The binder covered a largely nonpolar surface of its target, a MalK-like OB fold domain-containing protein from Pseudomonadota. Two target strands lined this surface, with helices and loops at its edges. The starting design, a 63-residue minibinder, laid its own strand between those two and rested its helices against their side chains.

Target sequence: MVLVTHDQTEAMSFADEVVVMNHGRVVQAAAPQVLFDHPLTEHVGRFIGSPAMNFLPAVVSGGRAVVPDTGIAMPLPPNLSTDGLTIGFRPETARFTHRSGQFEGRVSRIWFEGMDEVVALSLPSLDIRIRIPAGGAPPIDTVAAVEVEPAALRLYRDGCLVGSGTEWA

Starting binder sequence: NPNSRLKKNGKLFLWEEPEDGKLSEKEVEDTLKAMREFLLSEGATEEEVKKAQKQFLEYVAKQ

The two are predicted to dock like this:
Amino acid sequence: MVLVTHDQTEAMSFADEVVVMNHGRVVQAAAPQVLFDHPLTEHVGRFIGSPAMNFLPAVVSGGRAVVPDTGIAMPLPPNLSTDGLTIGFRPETARFTHRSGQFEGRVSRIWFEGMDEVVALSLPSLDIRIRIPAGGAPPIDTVAAVEVEPAALRLYRDGCLVGSGTEWA
Amino acid sequence: NPNSRLKKNGKLFLWEEPEDGKLSEKEVEDTLKAMREFLLSEGATEEEVKKAQKQFLEYVAKQ
């Protein structure tokens, strides 16, 4: 059976394969878990999942892709152009830490969703969202340290996936 | 078994609605073509393709 919808909740629940369309093209066609874990484009990462995947601008430093003013870094694939780099991670792959984390943000909003909470963090130039078990959010307006497992990082160039975790594409 | 692979009927075409509320005629035409090409590449029949395209067009017409 072939279904057509704009409701990703139905798609990710019912389908064995989800075919993501954008601008008259198939962008990615895969099982729901693959779309979630390995979005081939930033568009898929923003569109699939609730909340959307976080994307942080990255630059080249010391032969690595790094997010400025953070401890987030990934290996840079050889021969990759240095423009248009972005590092992404799913909200579910980040955690708060009492130790020095990879970066800090101010807790700006908390949504209660039953078993989970979604926490918005303000960084100097952008906001990110983190999904955690309910009851774990730091208080609103406090600064919190965050860490993301290196294996959960995804590197994009001009919106296209070029690296995952600590390995090049 | 590759020769007896079951055709799963859980395919779902998902698209993001444009900000202005409607796909252009060009985008609709491109989407229909892409749906056809994708479905045929996965072994769908012409009847299955037409059914999926009709479903998409009915949704577009409602919005």

The binder's strand, positions 10 to 14, made backbone hydrogen bonds to the target's M1, L3 and T5 on one side and D16, E17, V19 and M21 on the other. All structures and binding outcomes here came from computation, and none was measured. Each round mutated the best design so far, called the incumbent, and was judged against it. Mutated positions always refer to the binder.

## Round 1: positions 13, 14 and 17

With F to M at position 13, L to Q at position 14 and E to M at position 17, the binder's predicted hold on the target loosened greatly. In the incumbent, F13 lay against the target's V2, V4, V19 and M21, while L14 nestled among target residues T5 to Q8, V18 and F47. The binder's E17, in a loop, touched target H6. The mutant could not be placed reliably, so its contacts were unknown. Losing an aromatic ring and putting a polar amide in a largely nonpolar site were both plausible costs.

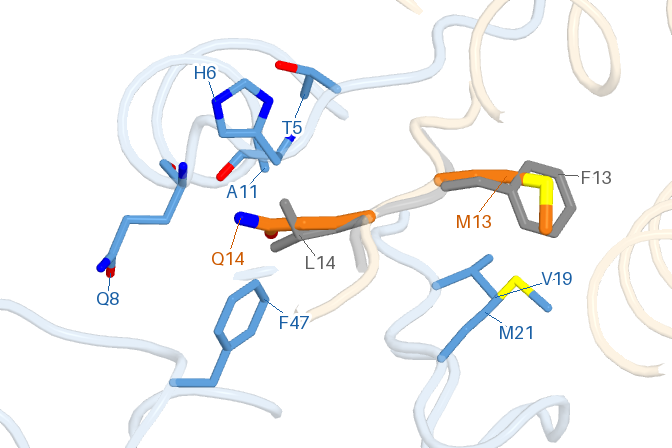
L to Q at position 14 and F to M at position 13, with old side chains gray, new ones orange, and target residues including T5, V19, M21 and F47 blue. Here and below, any dashes link polar atoms that lie close in one sampled model; the text counts only contacts that most of the models share.

## Round 2: position 16

The change of E to S at position 16 seemed to do essentially nothing to predicted binding. This loop glutamate had hydrogen bonded to the target's H43 and leaned on F47. Serine gave up both and made a backbone hydrogen bond with target T5, while the binder shifted and rearranged some of its strand pairing. The glutamate's contacts therefore looked replaceable.

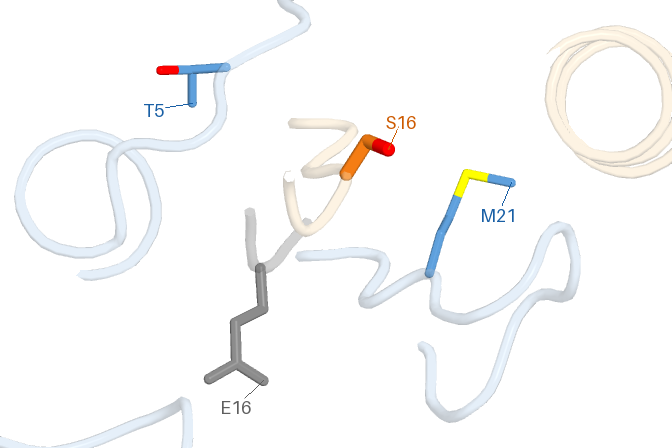
E to S at position 16 near target T5 and M21, with the old binder overlaid on the new pose.

## Round 3: positions 8, 11 and 14

Swapping in K to E at position 8, K to I at position 11 and L to P at position 14 gave a weaker binder in the model. Position 8 stayed at the fringe, and I11 lost the lysine's salt bridge to target E17 and its backbone bond to M1. P14 only grazed the target's H6 and M21, giving up the leucine's packing and its backbone bonds to V19 and M21. Proline has no backbone NH to donate and fits poorly within a paired strand, making it the likeliest cause among the three.

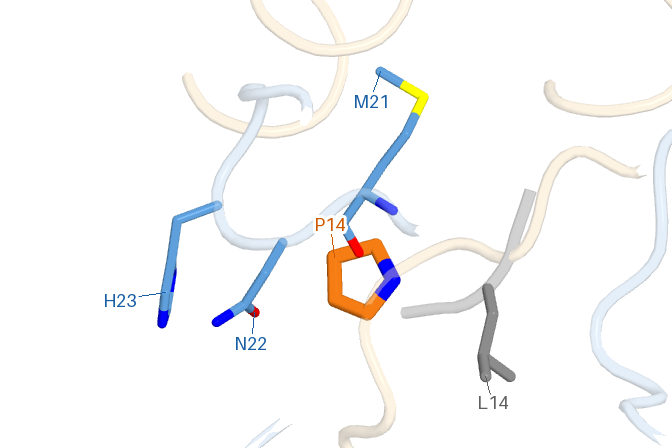
L to P at position 14 near target M21, N22 and H23, with the old binder overlaid on the new pose.

## Round 4: position 13

F to W at position 13: a worse binder, by prediction. Tryptophan kept the backbone bonds to the target's L3 and T5 and still met V4, V19 and M21, but it traded contact with V2 for V26. As this was the only mutation, it showed that a larger aromatic was no substitute for phenylalanine, probably because its shape suited the site less well.

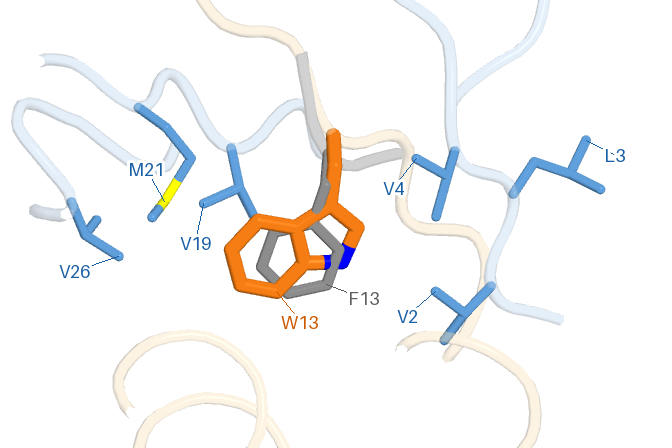
F to W at position 13 among target V2, V4, V19, M21 and V26.

## Round 5: positions 9, 13 and 30

The combination of N to M at position 9, F to I at position 13 and D to L at position 30 weakened predicted affinity. Loop residue 9 moved from the target's M1 to D16, and L30, in the first helix, only brushed target G24, where the aspartate had rested. I13 lost the ring's packing and the backbone bonds to target L3 and T5. The binder's M35 gained contact with target M21, but this apparently could not make up for the loosened strand.

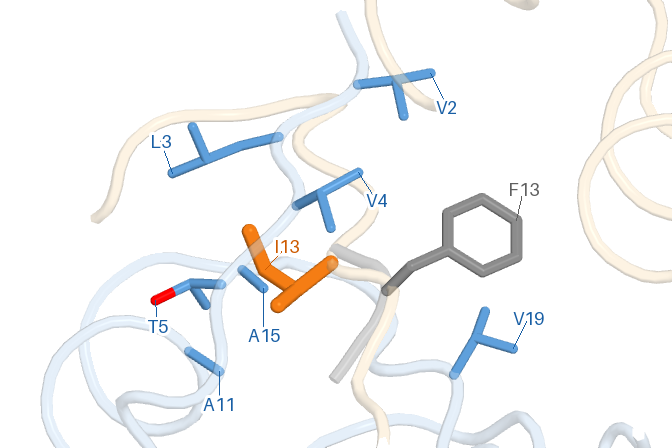
F to I at position 13, with target V2, L3, V4, T5 and V19.

## Round 6: position 42

With E to Q at position 42, the modelled hold on the target was about unchanged. This glutamate in the first helix had sat near the target's E17, a like charge. Glutamine removed that pairing but found no lasting contact of its own. Any repulsion was presumably mild, as it often is where water can screen the charges.

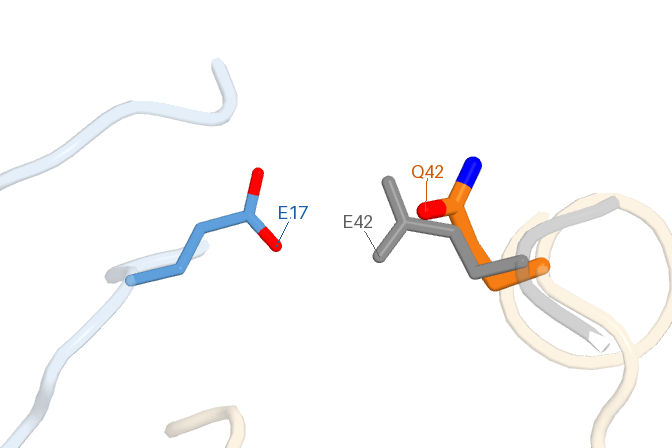
E to Q at position 42, with target E17.

## Round 7: position 13

Changing F to V at position 13 seemed to hurt predicted binding. Valine preserved the backbone bonds to the target's L3 and T5, but of the phenylalanine's side-chain partners it retained only M21. In the binder's second helix, Q55 also lost its hydrogen bond to target V2, and F56 lost contact with V4. With both a larger and a smaller residue faring worse alone, the site appeared to select for shape as well as hydrophobicity.

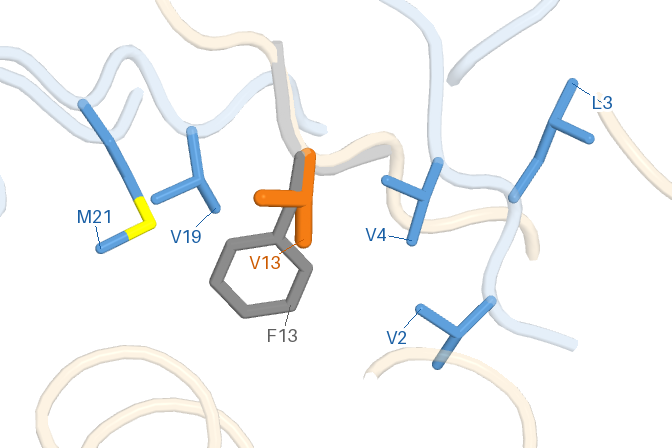
F to V at position 13 among target V2, L3, V4, V19 and M21.

## Round 8: positions 12, 14 and 42

With L to F at position 12, L to N at position 14 and E to D at position 42 swapped in, the design ended up a weaker predicted binder. F12 kept the target's L3 and A11, lost T5, and reached E10, F14 and A15. D42 remained a like charge near target E17. N14 hydrogen bonded to the backbone of target T5 and H6, but of the leucine's broad packing only F47 survived. Those polar bonds may have been poor payment for the lost nonpolar contact, though the three mutations could not be separated.

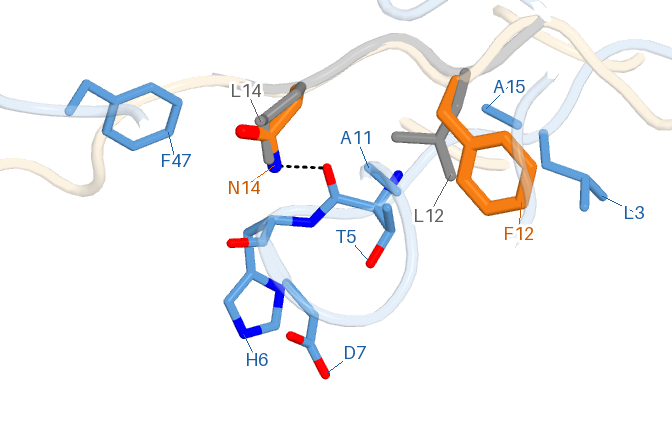
L to N at position 14 and L to F at position 12, with target L3, T5, H6, A11, A15 and F47.

## Round 9: positions 10, 13 and 14

G to K at position 10, F to W at position 13 and L to T at position 14: a far worse binder in the prediction. The model found no dependable arrangement for the complex. Glycine had offered just its backbone to target D16, whereas F13 and L14 had supplied much of the strand's packing. Tryptophan had already been costly alone, and a short, polar threonine may have added to the damage. The lysine's part was unknown.

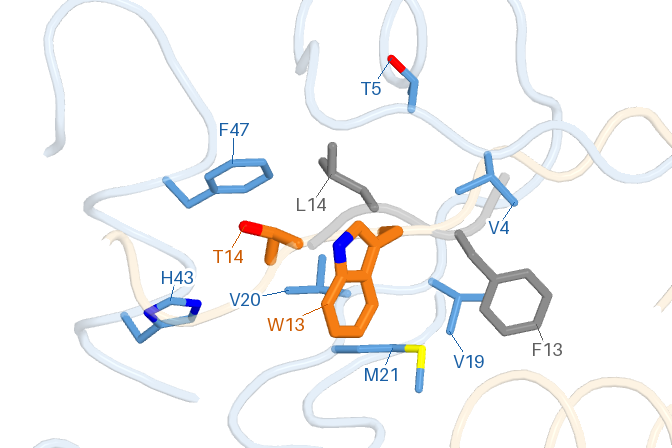
L to T at position 14 and F to W at position 13, with target V4, T5, V19, M21 and F47.

## Round 10: position 10

The mutation G to V at position 10 improved predicted affinity for the target. Valine kept the backbone bonding to target D16, extended it to E17, and brought a side chain against the target's F14 and A15. Glycine is flexible and buries little surface, whereas valine branches close to the backbone and favors strands. It probably both steadied the start of the strand and covered a nonpolar patch. This design became the incumbent.

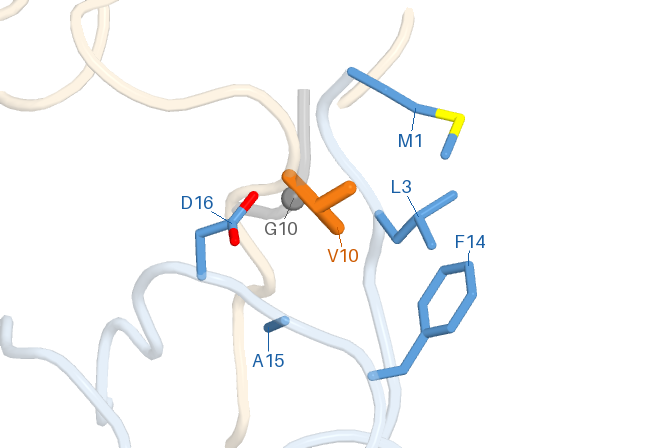
G to V at position 10, with target M1, L3, F14, A15 and D16.

## Round 11: positions 6, 17 and 39

With L to F at position 6, E to A at position 17 and L to V at position 39, the computed hold on the target loosened sharply. F6, in a loop, made fuller contact with target V2, but V39, in the first helix, no longer reached that residue. A17 kept only a faint contact with target H6. These modest changes did not readily explain so large a drop.

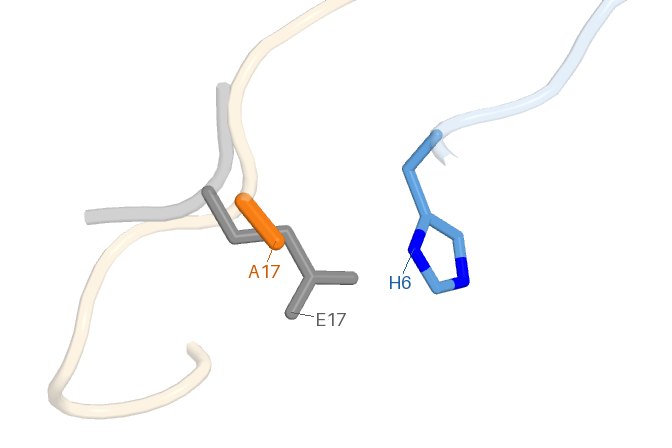
E to A at position 17, with target H6.

## Round 12: positions 11, 12 and 59

Together, K to I at position 11, L to F at position 12 and Y to K at position 59 seemed to help predicted binding. I11 gave up the salt bridge to target E17 but kept the backbone bonds to M1 and L3. F12 retained the leucine's contacts with target L3, T5 and A11 and added E10 and A15. In the second helix, K59 lay against target V4 and T5, where the tyrosine had touched and hydrogen bonded to H6. The binder's W15 gained a backbone bond to target T5 while losing M21, and V10 lost contact with target F14.

A strand-favoring isoleucine and a broader ring could both have contributed, but no mutation could be credited alone. Each of those two had appeared in a losing design that also replaced L14, a reminder that a combination can hide the worth of its parts. All three mutations joined V10 in the new incumbent.

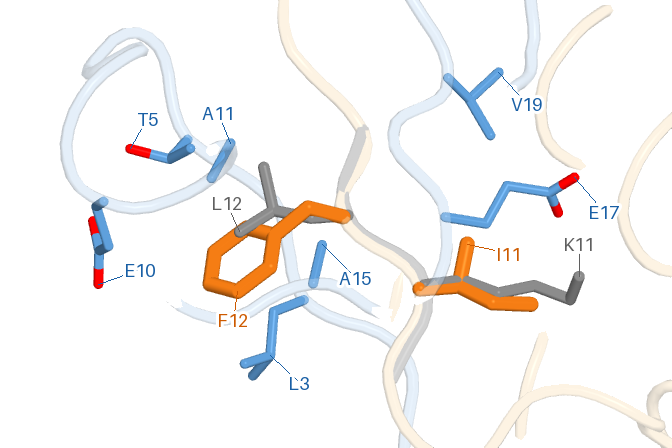
L to F at position 12 and K to I at position 11, with target L3, T5, E10, A11, A15 and E17.

## Round 13: position 34

Swapping A to S at position 34 left the design binding about like the incumbent in the model. This alanine in the first helix had lightly touched the target's M21 and G24 to V26. Serine added a hydrogen bond to the backbone of target G24. A hydroxyl must shed water to form such a bond, which may be why there was no net gain.

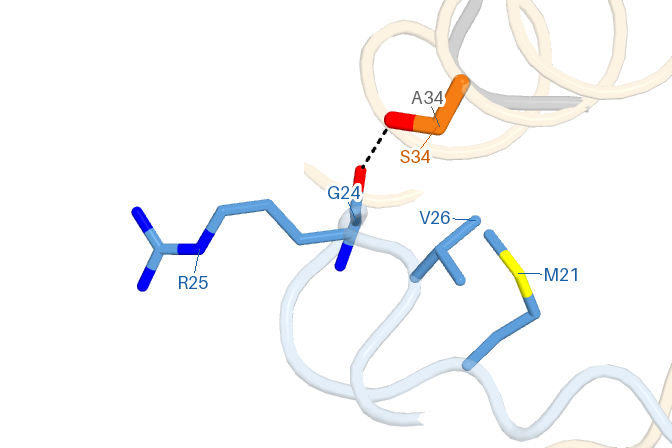
A to S at position 34, with target M21, G24, R25 and V26.

## Round 14: position 8

K to E at position 8: no real change in predicted binding. In this incumbent, the loop lysine rested on the target's D16 and formed a salt bridge with its E17. Glutamate lost the bridge and only skimmed D16, while other contacts reshuffled, including a new backbone bond from binder L6 to target M1. Tolerance of a charge reversal suggested that the salt bridge was worth little or was easily offset.

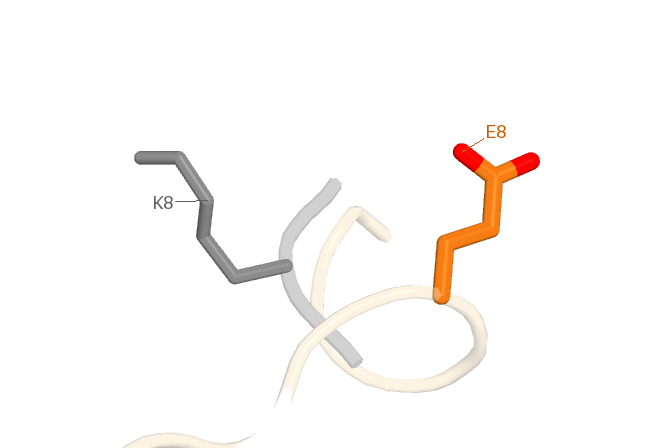
K to E at position 8, with the old binder overlaid on the new pose and no target residue near enough to draw.

## Round 15: positions 13, 39 and 52

Introducing F to Y at position 13, L to R at position 39 and A to R at position 52 greatly weakened predicted affinity. All three original residues had touched the target's V2, from the strand, first helix and second helix respectively. No trustworthy model of the complex emerged. Two long, charged side chains and a hydroxyl probably suited this nonpolar cluster badly, and could also have disturbed the binder's own fold.

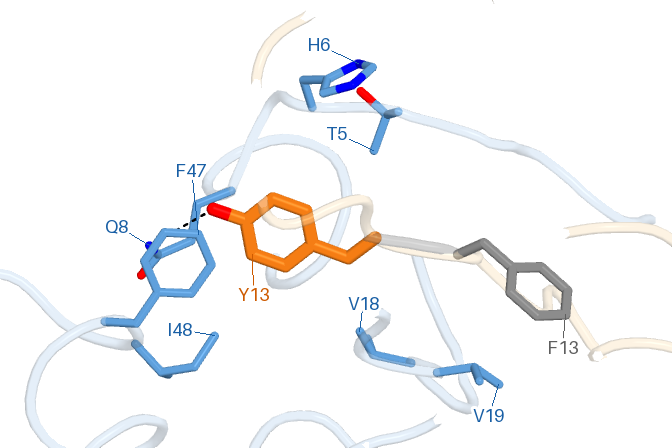
F to Y at position 13, with target T5, H6, Q8, V18, V19 and F47.

## Round 16: positions 9, 27 and 42

With N to V at position 9, E to D at position 27 and P replacing E at position 42, the predicted hold on the target loosened considerably. The binder shifted, and V9 paired with the target's M1 and L3 while losing its bond to D16. Binder V10 also lost its bonds to target D16, and K8 its salt bridge. D27 still engaged target H23, while P42 made no consistent contact. Altered strand pairing and a proline in the first helix were both plausible causes.

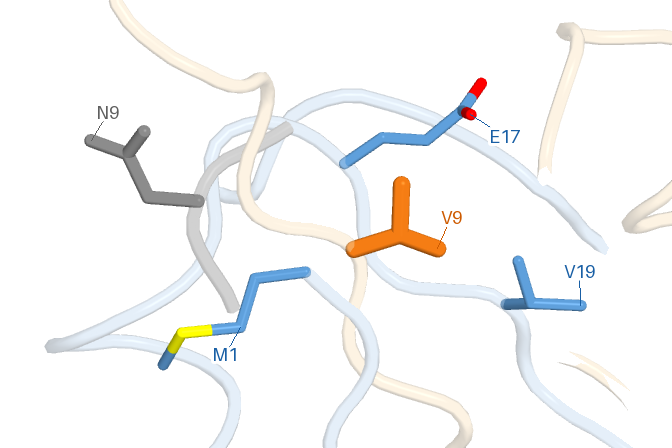
N to V at position 9 near target M1, E17 and V19, with the old binder overlaid on the new pose.

## Round 17: positions 14, 17 and 39

The changes L to Q at position 14, E to W at position 17 and L to M at position 39 seemed to hurt predicted binding badly. Q14 kept the backbone bonds to the target's V19 and M21, but its packing shrank to Q8 and F47. W17 scarcely met target H6, and M39 preserved the contact with V2. Binder W15 also lost its backbone bond to target T5. The thinner packing at position 14 was the most visible loss, though the other mutations may have shared the blame.

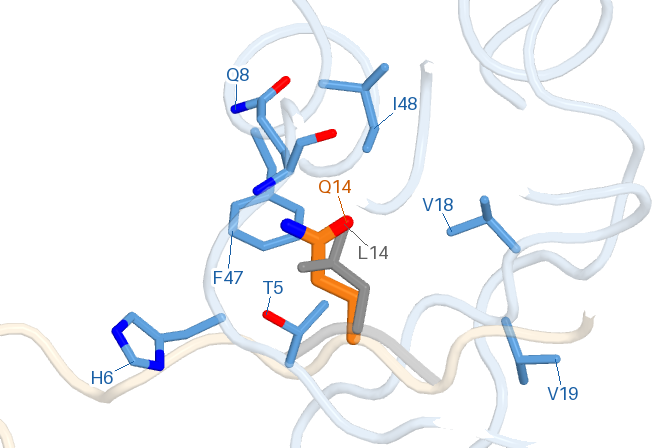
L to Q at position 14, with target T5, H6, Q8, V18, V19 and F47.

## The final design and the target's preferences

The best design overall was the incumbent from round 12, carrying G to V at position 10, K to I at position 11, L to F at position 12 and Y to K at position 59. It was predicted to bind far better than the start, and its interface was modelled with confidence.

Final binder sequence: NPNSRLKKNVIFFLWEEPEDGKLSEKEVEDTLKAMREFLLSEGATEEEVKKAQKQFLEKVAKQ

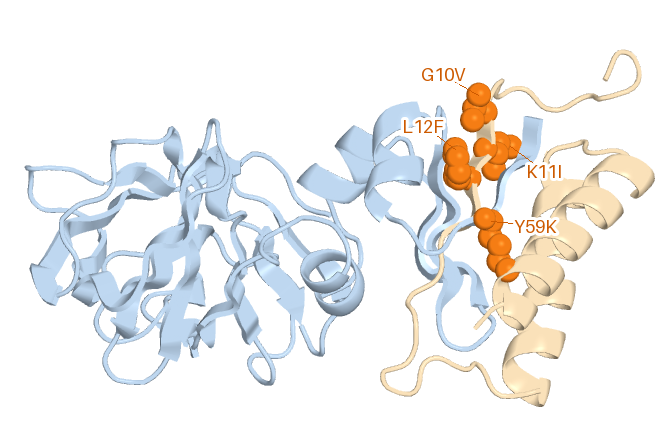
The whole final complex, with the target pale blue, the binder pale orange and the side chains that differ from the start as orange spheres.

The predictions favored a nonpolar binder strand at positions 10 to 14, hydrogen bonded through its backbone to both target strands. Valine at position 10, beside target A15, was the only gain traced to a single mutation. Isoleucine at 11 and phenylalanine at 12, the latter against target L3, A11 and A15, were favored as a set with lysine at 59. Position 13 preferred phenylalanine, spanning target V2, V4, V19 and M21, over both tryptophan and valine. Position 14 appeared to want leucine against target V18 and F47, since every design replacing it fared worse, although always alongside other mutations.

Around the strand, the best design kept the binder's F38 against target V19, V26 and A29, and its L39 and A52 against target V2. Designs altering binder position 17 or 39 all fared far worse, again only in combinations. Single changes to polar or charged residues at binder positions 8, 16, 34 and 42 made little difference. The predictions argued against polar residues at position 14, charges around target V2, and proline in the binder's strand or first helix, with the caution that each was tested only in company.